Nanobody design against a VOC family protein from Pseudomonadota

Target sequence: MTPVNALSHVSVGTNDFPSAKRFYDAVLGALEIRCVMEFDEGAGYGREFPEFWVQLPFDGAAANPGNGVHVCFNALSQAQVNAFHKTAIEMGAEDEGKPGFRTEYTENYYAAFVRDLDGHKIEAMCFVKKG

Starting nanobody, numbered sequentially along the chain: QVQLQESGGGLVQAGGSLRLSCAASEHIENLLNTGWFRQAPGKEREFVAAINKSSGKTYYADSVKGRFTISRDNAKRTQYLQMSSLKPEDTAVYYCAALVRLPDVGANGLAFYWGQGTQVTVSS

Predicted starting complex, target first:
């Protein structure tokens, strides 16, 4: 077994797994990212490998967002970034940056940001090719 | 120490079938899921199928849905992947995996036990 990615997976916590599961099924579904594994109070999402997990904290304490932490998902198109944001807002996420170009990063960077139901900051982005 | 051993790989013609087996050397504490991943040369390891230990709920990659079936025999500590309608694109090393909770490694301690892999080659 020879992994090629530097990161195998990322995990974020929730204390309301059913709500988090519904949220991530819809929001990551807009990016064609699917739940590929699930256990009692946790789910793993990916296109090929379960790279993103949401689960009950092992100690049962309150899940907390980390200050300065966010998770960025690769979208396949601007349309997916737009759908990610729209779906997340409709499902109760907090808006942290409407879909748009972030030319202060680079000219082709198109992204949207939200906070999930547990306050975790998440982003979807793609590079948009110009003709 | 838990070891996972795959068997049943080999060479098969397109359209054919194979059954992979994966046996655990001992009981696996805190087992959540068992499953299969595969890796073709020069490609990322990819999810194939999984089965939840407690509920028996199954999950499949879109590329194999309807063609592959995962099952588990808890008494034998063995899981199976029945592969049908095989395509050249299914050629890969197939790895058995067990997802466990490791309480000693802190909150959210998830880990995989991995087998050594078994080669499946589908010729056209």
């Amino acid at each position: 077994m020879t992994p090629v990615n530097a990161l195998s997976h990322v995990s974020v916590g929730t204390n309301d797994f059913p709500s988090a599961k519904r949220f991530y099924d819809a929001v990551l579904g807009a990016l064609e990212i699917r739940c590929v594994m699930e256990f009692d109070e946790g789910a793993g999402y990916g296109r090929e490998f379960p790279e993103f997990w949401v689960q009950l904290p092992f100690d049962g304490a309150a899940a907390n967002p980390g200050n300065g932490v966010h998770v960025c998902f690769n979208a396949l198109s601007q349309a997916q970034v737009n759908a990610f944001h729209k779906t997340a807002i409709e499902m109760g996420a907090e808006d942290e940056g409407k879909p748009g170009f972030r030319t202060e990063y680079t000219e082709n960077y198109y992204a949207a940001f939200v906070r999930d139901l547990d306050g975790h900051k998440i982003e979807a982005m793609c590079f948009v090719k110009k003709g | 120490q838990v070891q996972l051993q795959e068997s049943g790989g080999g060479l098969v013609q397109a359209g054919g079938s194979l059954r992979l087996s994966c046996a655990a050397s001992e009981h696996i504490e805190n087992l959540l899921n068992t499953g299969w991943f595969r890796q073709a040369p020069g490609k990322e390891r990819e999810f194939v199928a999984a089965i939840n230990k407690s509920s028996g709920k199954t999950y499949y990659a879109d590329s194999v849905k309807g063609r592959f079936t995962i099952s588990r025999d808890n008494a034998k500590r063995t899981q199976y992947l029945q592969m049908s309608s095989l395509k050249p694109e299914d050629t890969a090393v197939y790895y058995c995996a067990a997802l466990v909770r490791l309480p000693d490694v802190g909150a959210n301690g998830l880990a995989f036990y991995w087998g050594q892999g078994t080669q499946v080659t589908v010729s056209s």

All structures here are computer models, and every binding outcome is a prediction drawn from them, not a measurement.

Variant 1. Ser54Trp + Pro103Gln is predicted to diminish binding relative to the starting design, which remains the running best. The binder's Ser54 in CDR2 only brushes target Asp40, and Pro103 in CDR3 only brushes target Phe58. The variant has no reliable modelled pose. A bulky indole may fit poorly beside Asp40, or CDR3 may miss the proline's rigidity, but the two effects cannot be separated.

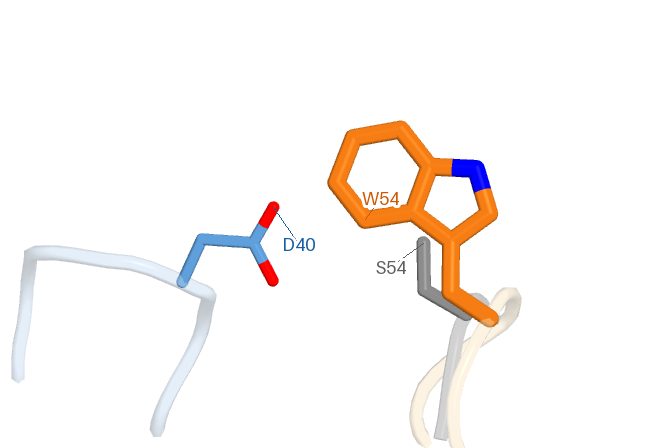
Ser54Trp near target Asp40, with the variant laid onto the earlier pose, the old side chain gray, the new one orange and target residues blue. Here and below, any dashes link polar atoms that lie close in one sampled model; the description keeps to bonds found in a majority of the models.

Variant 2. Asn108Phe, in CDR3, scores above the starting design and becomes the running best. The asparagine rests against target Gln55. The phenylalanine instead packs against target His9, Ser11 and Trp53, while its backbone hydrogen-bonds to Gln55. Binder Asn33 and Leu99 also gain contact with target Met37, though Leu110 loses Gln55 and Arg45 loses Phe49. Burying a ring beside the target's histidine and tryptophan plausibly accounts for the gain.

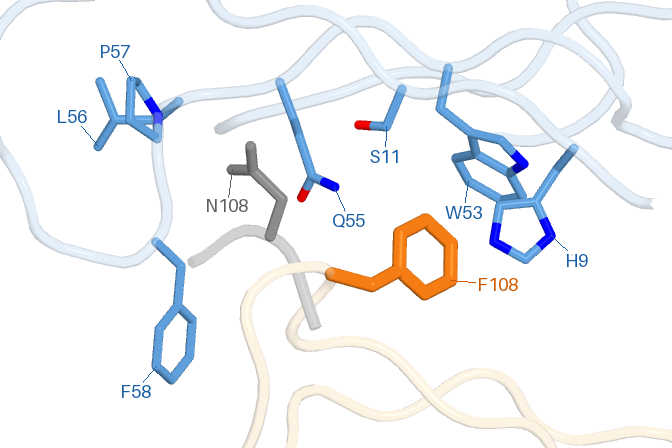
Asn108Phe with target His9, Ser11, Trp53 and Gln55 to Phe58.

Variant 3. For Leu32Pro + Tyr59Arg + Gly109Asn, the predicted effect is strongly negative, and the edits are dropped. In the running best, Leu32 in CDR1 packs against target Phe39, and Tyr59 in CDR2 lies across target Cys35, Val36 and Glu38, hydrogen-bonding to the last. Gly109 in CDR3 grazes target Phe58. No dependable pose emerges for the variant. It replaces two side chains that grip the same target strand and alters backbone freedom in two loops, so several causes are possible.

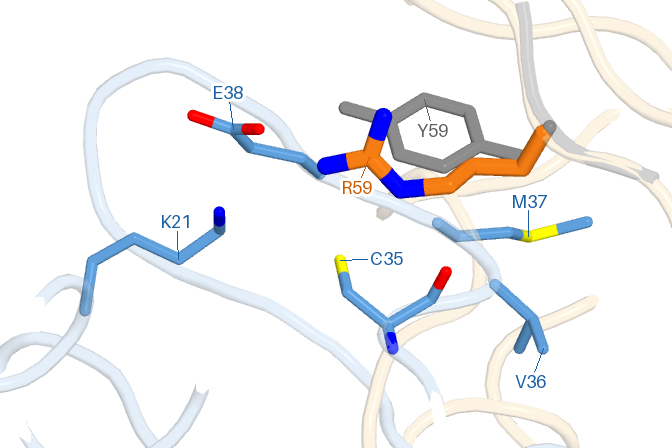
Tyr59Arg, laid onto the earlier pose, with target Lys21 and Cys35 to Glu38.

Variant 4. Asn33Lys + Asn52Arg + Phe108Val scores far below the running best and is set aside. Binder Asn33 in CDR1 and Asn52 in CDR2 both hydrogen-bond to the backbone of target Glu38, and Asn33 also touches Met37. The variant cannot be placed with confidence. Long cationic side chains might seem to suit a nearby glutamate, but these positions meet its backbone, where room is probably limited. Valine also removes the ring that packs against target Trp53.

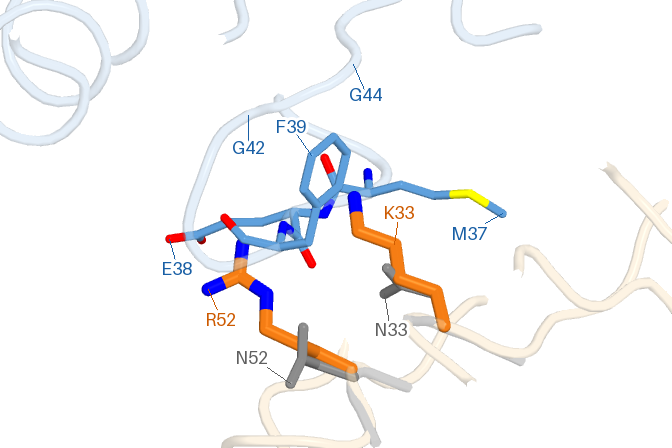
Asn33Lys and Asn52Arg, laid onto the earlier pose, with target Met37, Glu38, Phe39, Gly42 and Gly44.

Variant 5. Leu32Gly + Asn52Thr is predicted to diminish binding sharply, so the running best stands. Again the modelled pose is too uncertain to read. Glycine leaves no side chain to cover target Phe39, and branched threonine may be unable to reproduce the asparagine's hydrogen bond to the backbone of target Glu38. Either could be responsible.

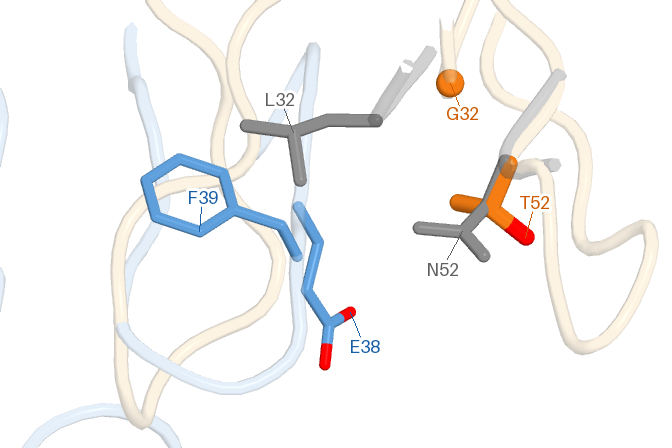
Asn52Thr and Leu32Gly, laid onto the earlier pose, with target Glu38 and Phe39.

Variant 6. Asn33Ser + Ala107Gly is predicted to boost binding, and both edits join the running best. Ser33 only skims target Met37 and Glu38, giving up the asparagine's packing and hydrogen bond. Gly107 in CDR3 loses the alanine's faint contact with target Phe58. Elsewhere, binder Ser54 gains a hydrogen bond to target Asp40. Smaller residues may let the loops settle more comfortably, but the contacts explain the gain only in part, and neither edit can take the credit alone.

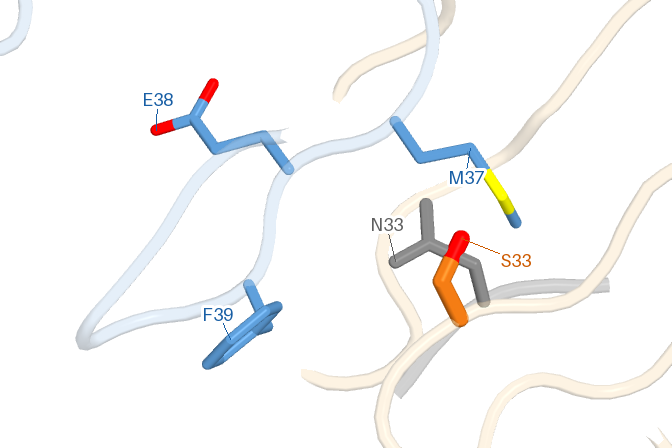
Asn33Ser with target Met37, Glu38 and Phe39.

Variant 7. Pro103Thr scores below the running best and is not kept. The CDR3 proline has no persistent target contact at this stage, and the threonine just reaches target Phe58. Binder Phe112 picks up target Pro50, while Gln39 loses Met1. These small shifts do not explain the decline. Proline may help by holding the loop in shape, which would also fit variant 1.

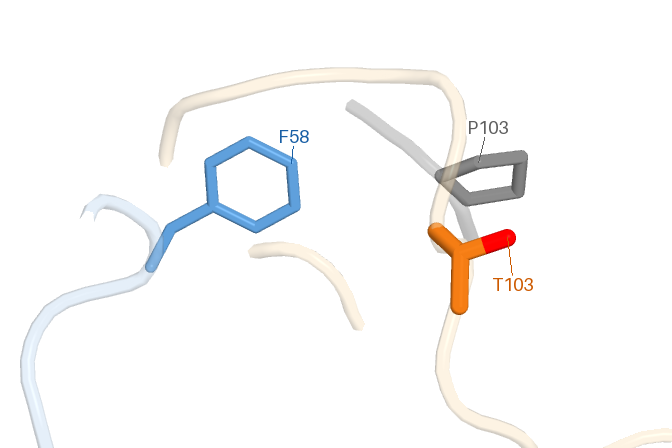
Pro103Thr with target Phe58.

Variant 8. Leu32Ile + Ser54Thr + Tyr59Pro has a large negative predicted effect and is discarded. Ile32 still packs against target Phe39, and Thr54 keeps the hydrogen bond to target Asp40 while adding some packing. Pro59, however, retains only target Val36, losing the tyrosine's contacts with Cys35 and Glu38. In CDR3, Leu99 loses target Phe39 and Arg101 loses its hydrogen bond to Gln55. Proline is the likeliest culprit, since it also tends to disrupt strands, though it is not tested alone.

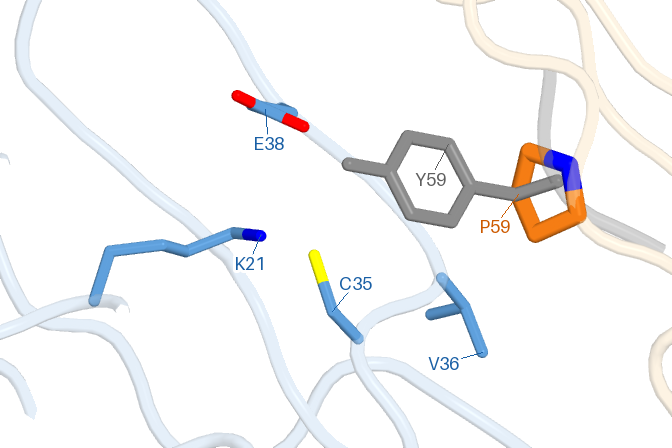
Tyr59Pro with target Lys21, Cys35, Val36 and Glu38.

Variant 9. Phe108Gln + Leu110Trp, both in CDR3, scores well below the running best, which is unchanged. Gln108 keeps the backbone hydrogen bond to target Gln55 and forms one to His9, but loses the ring's packing. Leu110 had touched target Phe39, Trp53 and Gln55; the tryptophan leaves Phe39, packs against His9 and Trp53, and hydrogen-bonds to Gln55. Binder Arg101 loses its own bond to Gln55, and Arg45 loses target Met1. The new polar contacts apparently do not repay the lost nonpolar fit.

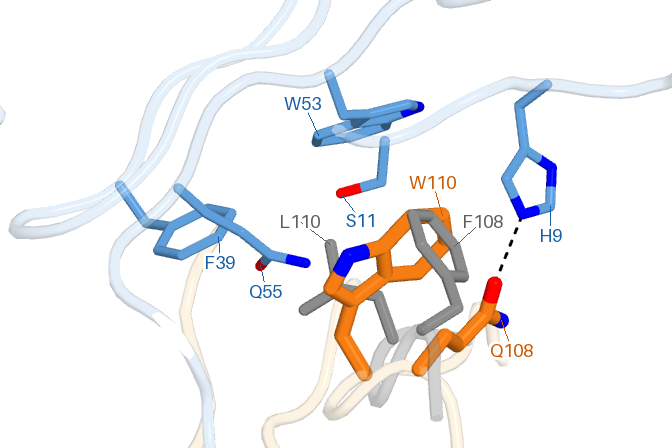
Leu110Trp and Phe108Gln with target His9, Ser11, Phe39, Trp53 and Gln55.

Variant 10. Asn52Trp is predicted to diminish binding greatly and is not carried forward. The asparagine's hydrogen bond to the backbone of target Glu38 is the only direct contact at stake, yet the variant has no trustworthy pose at all. As a single edit, it suggests that this CDR2 position has too little room for a large ring, in line with the suspicion about arginine in variant 4.

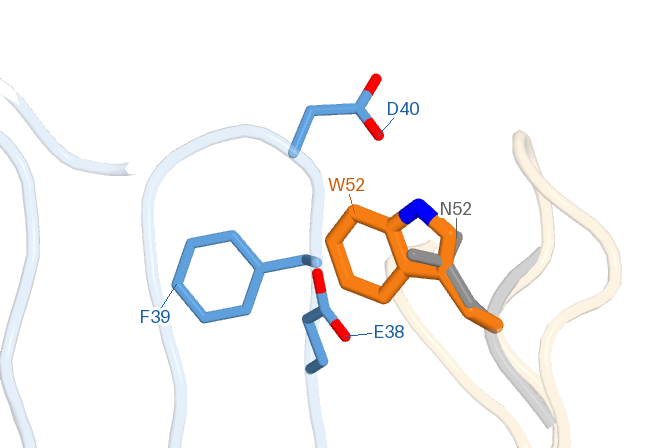
Asn52Trp, laid onto the earlier pose, with target Glu38, Phe39 and Asp40.

Variant 11. With Asn52Ser + Asp104Glu + Phe108Asn, the predicted effect is positive, and all three edits enter the running best. Ser52 preserves the hydrogen bond to the backbone of target Glu38. Glu104 in CDR3 makes no lasting contact, where the aspartate grazed target Phe58. Asn108 gives up target His9, Ser11 and Trp53 but keeps the backbone bond to Gln55. It also hydrogen-bonds to the Gln55 side chain and the backbones of Leu56 and Phe58, and packs against Gln55, Pro57 and Phe58. Binder Phe112 gains target Phe49, and Lys57 no longer sits close to the like charge of target Lys21.

Position 108 is thus back to its starting residue, which originally only leaned on Gln55. The surrounding edits, perhaps including the flexible Gly107, may now let the amide reach the target loop, although no variant isolates this.

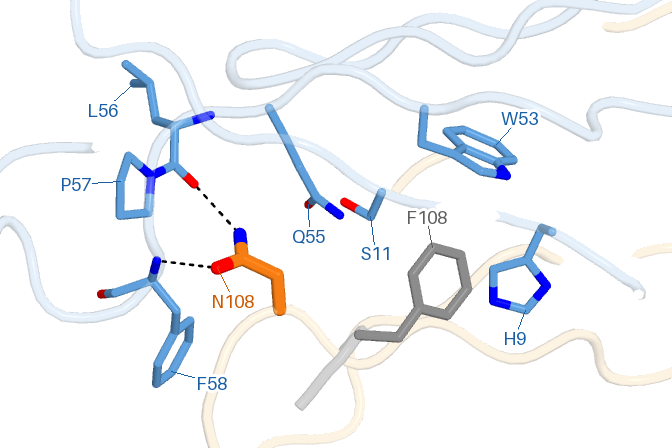
Phe108Asn with target His9, Ser11, Trp53 and Gln55 to Phe58.

Variant 12. Ser33Tyr scores far below the running best and is rejected. The CDR1 serine makes only glancing contact with target Met37 and Glu38, and with tyrosine there is no credible modelled pose. Light contact evidently need not mean spare room. A tight space would fit the whole series at this position, where serine and asparagine are accommodated and the lysine and tyrosine variants are not.

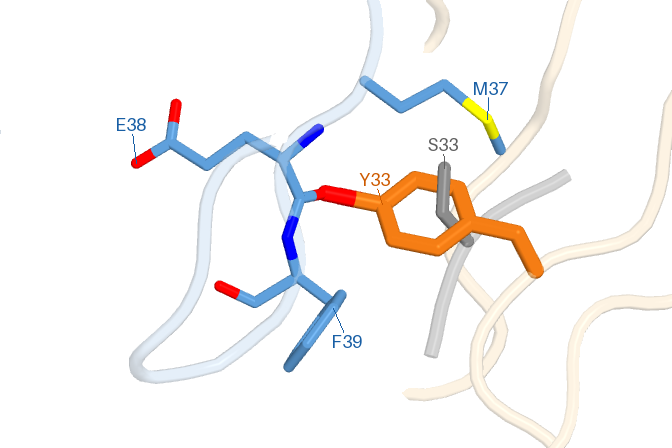
Ser33Tyr with target Met37, Glu38 and Phe39.

Variant 13. Thr34Asn + Tyr59Arg is predicted to diminish binding, and the running best is retained. Binder position 34 in CDR1 hardly touches target Met37 with either residue. Arg59 keeps the packing against target Cys35 and Val36 and forms a salt bridge with Glu38, but it also brings a positive charge close to Lys21 on a target helix. Binder Ser52 loses its bond to the Glu38 backbone. Repulsion and the lost bond may outweigh the salt bridge, though Asn34 could contribute too.

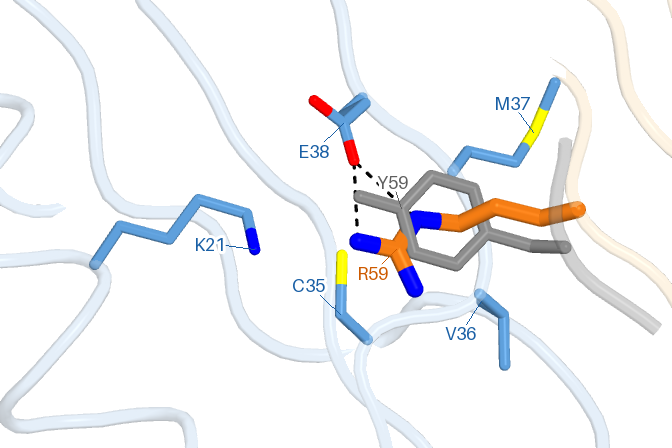
Tyr59Arg with target Lys21 and Cys35 to Glu38.

Variant 14. The predicted effect of Leu99Phe is strongly negative, so the leucine stays. This CDR3 residue packs against target Met37, Phe39 and Trp53, and phenylalanine keeps only the two aromatics. Although binder Tyr59 gains Met37, Leu110 loses Phe39, and Asn108 loses hydrogen bonds to Gln55 and the Leu56 backbone. The larger, flatter side chain seems to displace its CDR3 neighbours, even though it matches the patch in hydrophobicity.

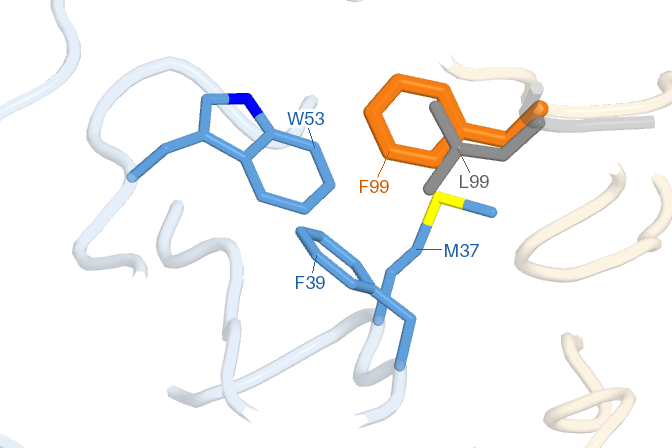
Leu99Phe with target Met37, Phe39 and Trp53.

Variant 15. Asn108Arg scores below the running best and is left behind. All of the asparagine's hydrogen bonds to target Gln55, Leu56 and Phe58 disappear, leaving only packing against Phe58. A short amide can both donate and accept hydrogen bonds close to the backbone, whereas arginine's side chain only donates and is probably too long for this arrangement.

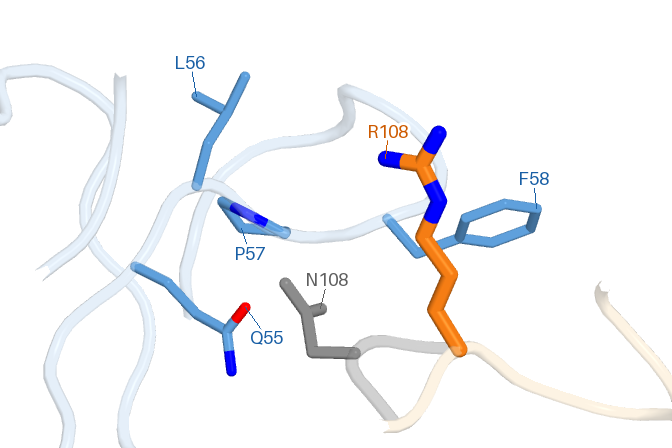
Asn108Arg with target Gln55, Leu56, Pro57 and Phe58.

Variant 16. Tyr59Phe + Phe112Asn is predicted to diminish binding substantially, and neither edit is adopted. Without the hydroxyl, Phe59 cannot hydrogen-bond to target Glu38; it still packs there but loses Cys35 and Val36. In CDR3, Phe112 had packed against target Met37 and Phe49, whereas Asn112 only brushes Met37 and Pro50. Binder Phe47 loses its backbone pairing with target Glu48, and Ala50 loses Met37. A few contacts appear, including a bond from binder Ser33 to the Glu38 backbone, but they seem not to compensate. Both edits plausibly contribute.

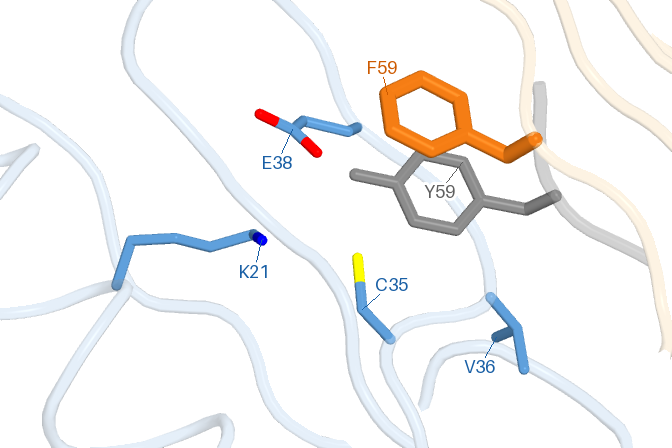
Tyr59Phe with target Lys21, Cys35, Val36 and Glu38.

The overall best is variant 11, which scores far above the starting design and has a confidently modelled interface. Its net edits are Asn33Ser + Asn52Ser + Asp104Glu + Ala107Gly.

Final sequence: QVQLQESGGGLVQAGGSLRLSCAASEHIENLLSTGWFRQAPGKEREFVAAISKSSGKTYYADSVKGRFTISRDNAKRTQYLQMSSLKPEDTAVYYCAALVRLPEVGGNGLAFYWGQGTQVTVSS

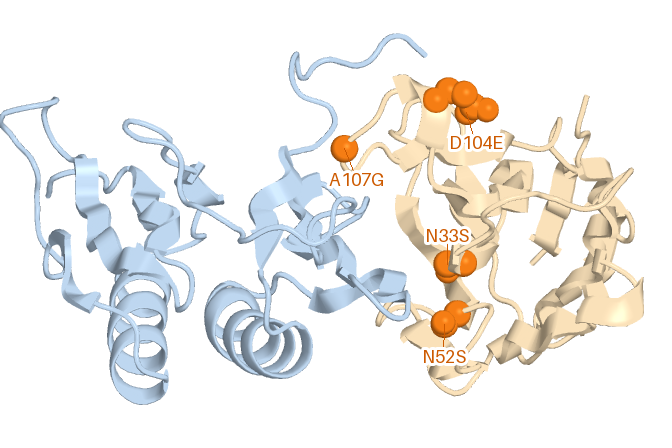
The final complex, with the target pale blue, the binder pale orange and side chains that differ from the start as orange spheres.

The predictions favor a closely fitted nonpolar cover for target Met37, Phe39 and Trp53, supplied by binder Leu99 and Leu110 with help from Leu32, Ala50 and Phe112. Leucine is preferred to phenylalanine at 99. Framework Phe37 and Trp114 join Phe112 against target Phe49, and Phe47 pairs its backbone with target Glu48. Binder Glu46 remains close to that like-charged glutamate, and no variant tests changing it.

Around target Glu38 and Asp40, the models favor small polar residues at binder positions 33, 52 and 54, serine in each case, with Lys57 providing a salt bridge to Glu38. Tyrosine at 59 combines packing along the strand with a hydrogen bond, and every variant replacing it scores lower, though always alongside other edits. At target Gln55 to Phe58, they favor Asn108 in the final CDR3 setting, with Arg101 also bonding to Gln55. Phenylalanine at 108 offers another way to engage the target, through His9 and Trp53, and helps in the starting setting.

The predictions argue against bulky side chains at binder positions 33, 52 and 99, arginine at 108, and replacing Pro103. More tentatively, they discourage extra positive charge near target Lys21 and the loss of nonpolar side chains at binder positions 32 and 112.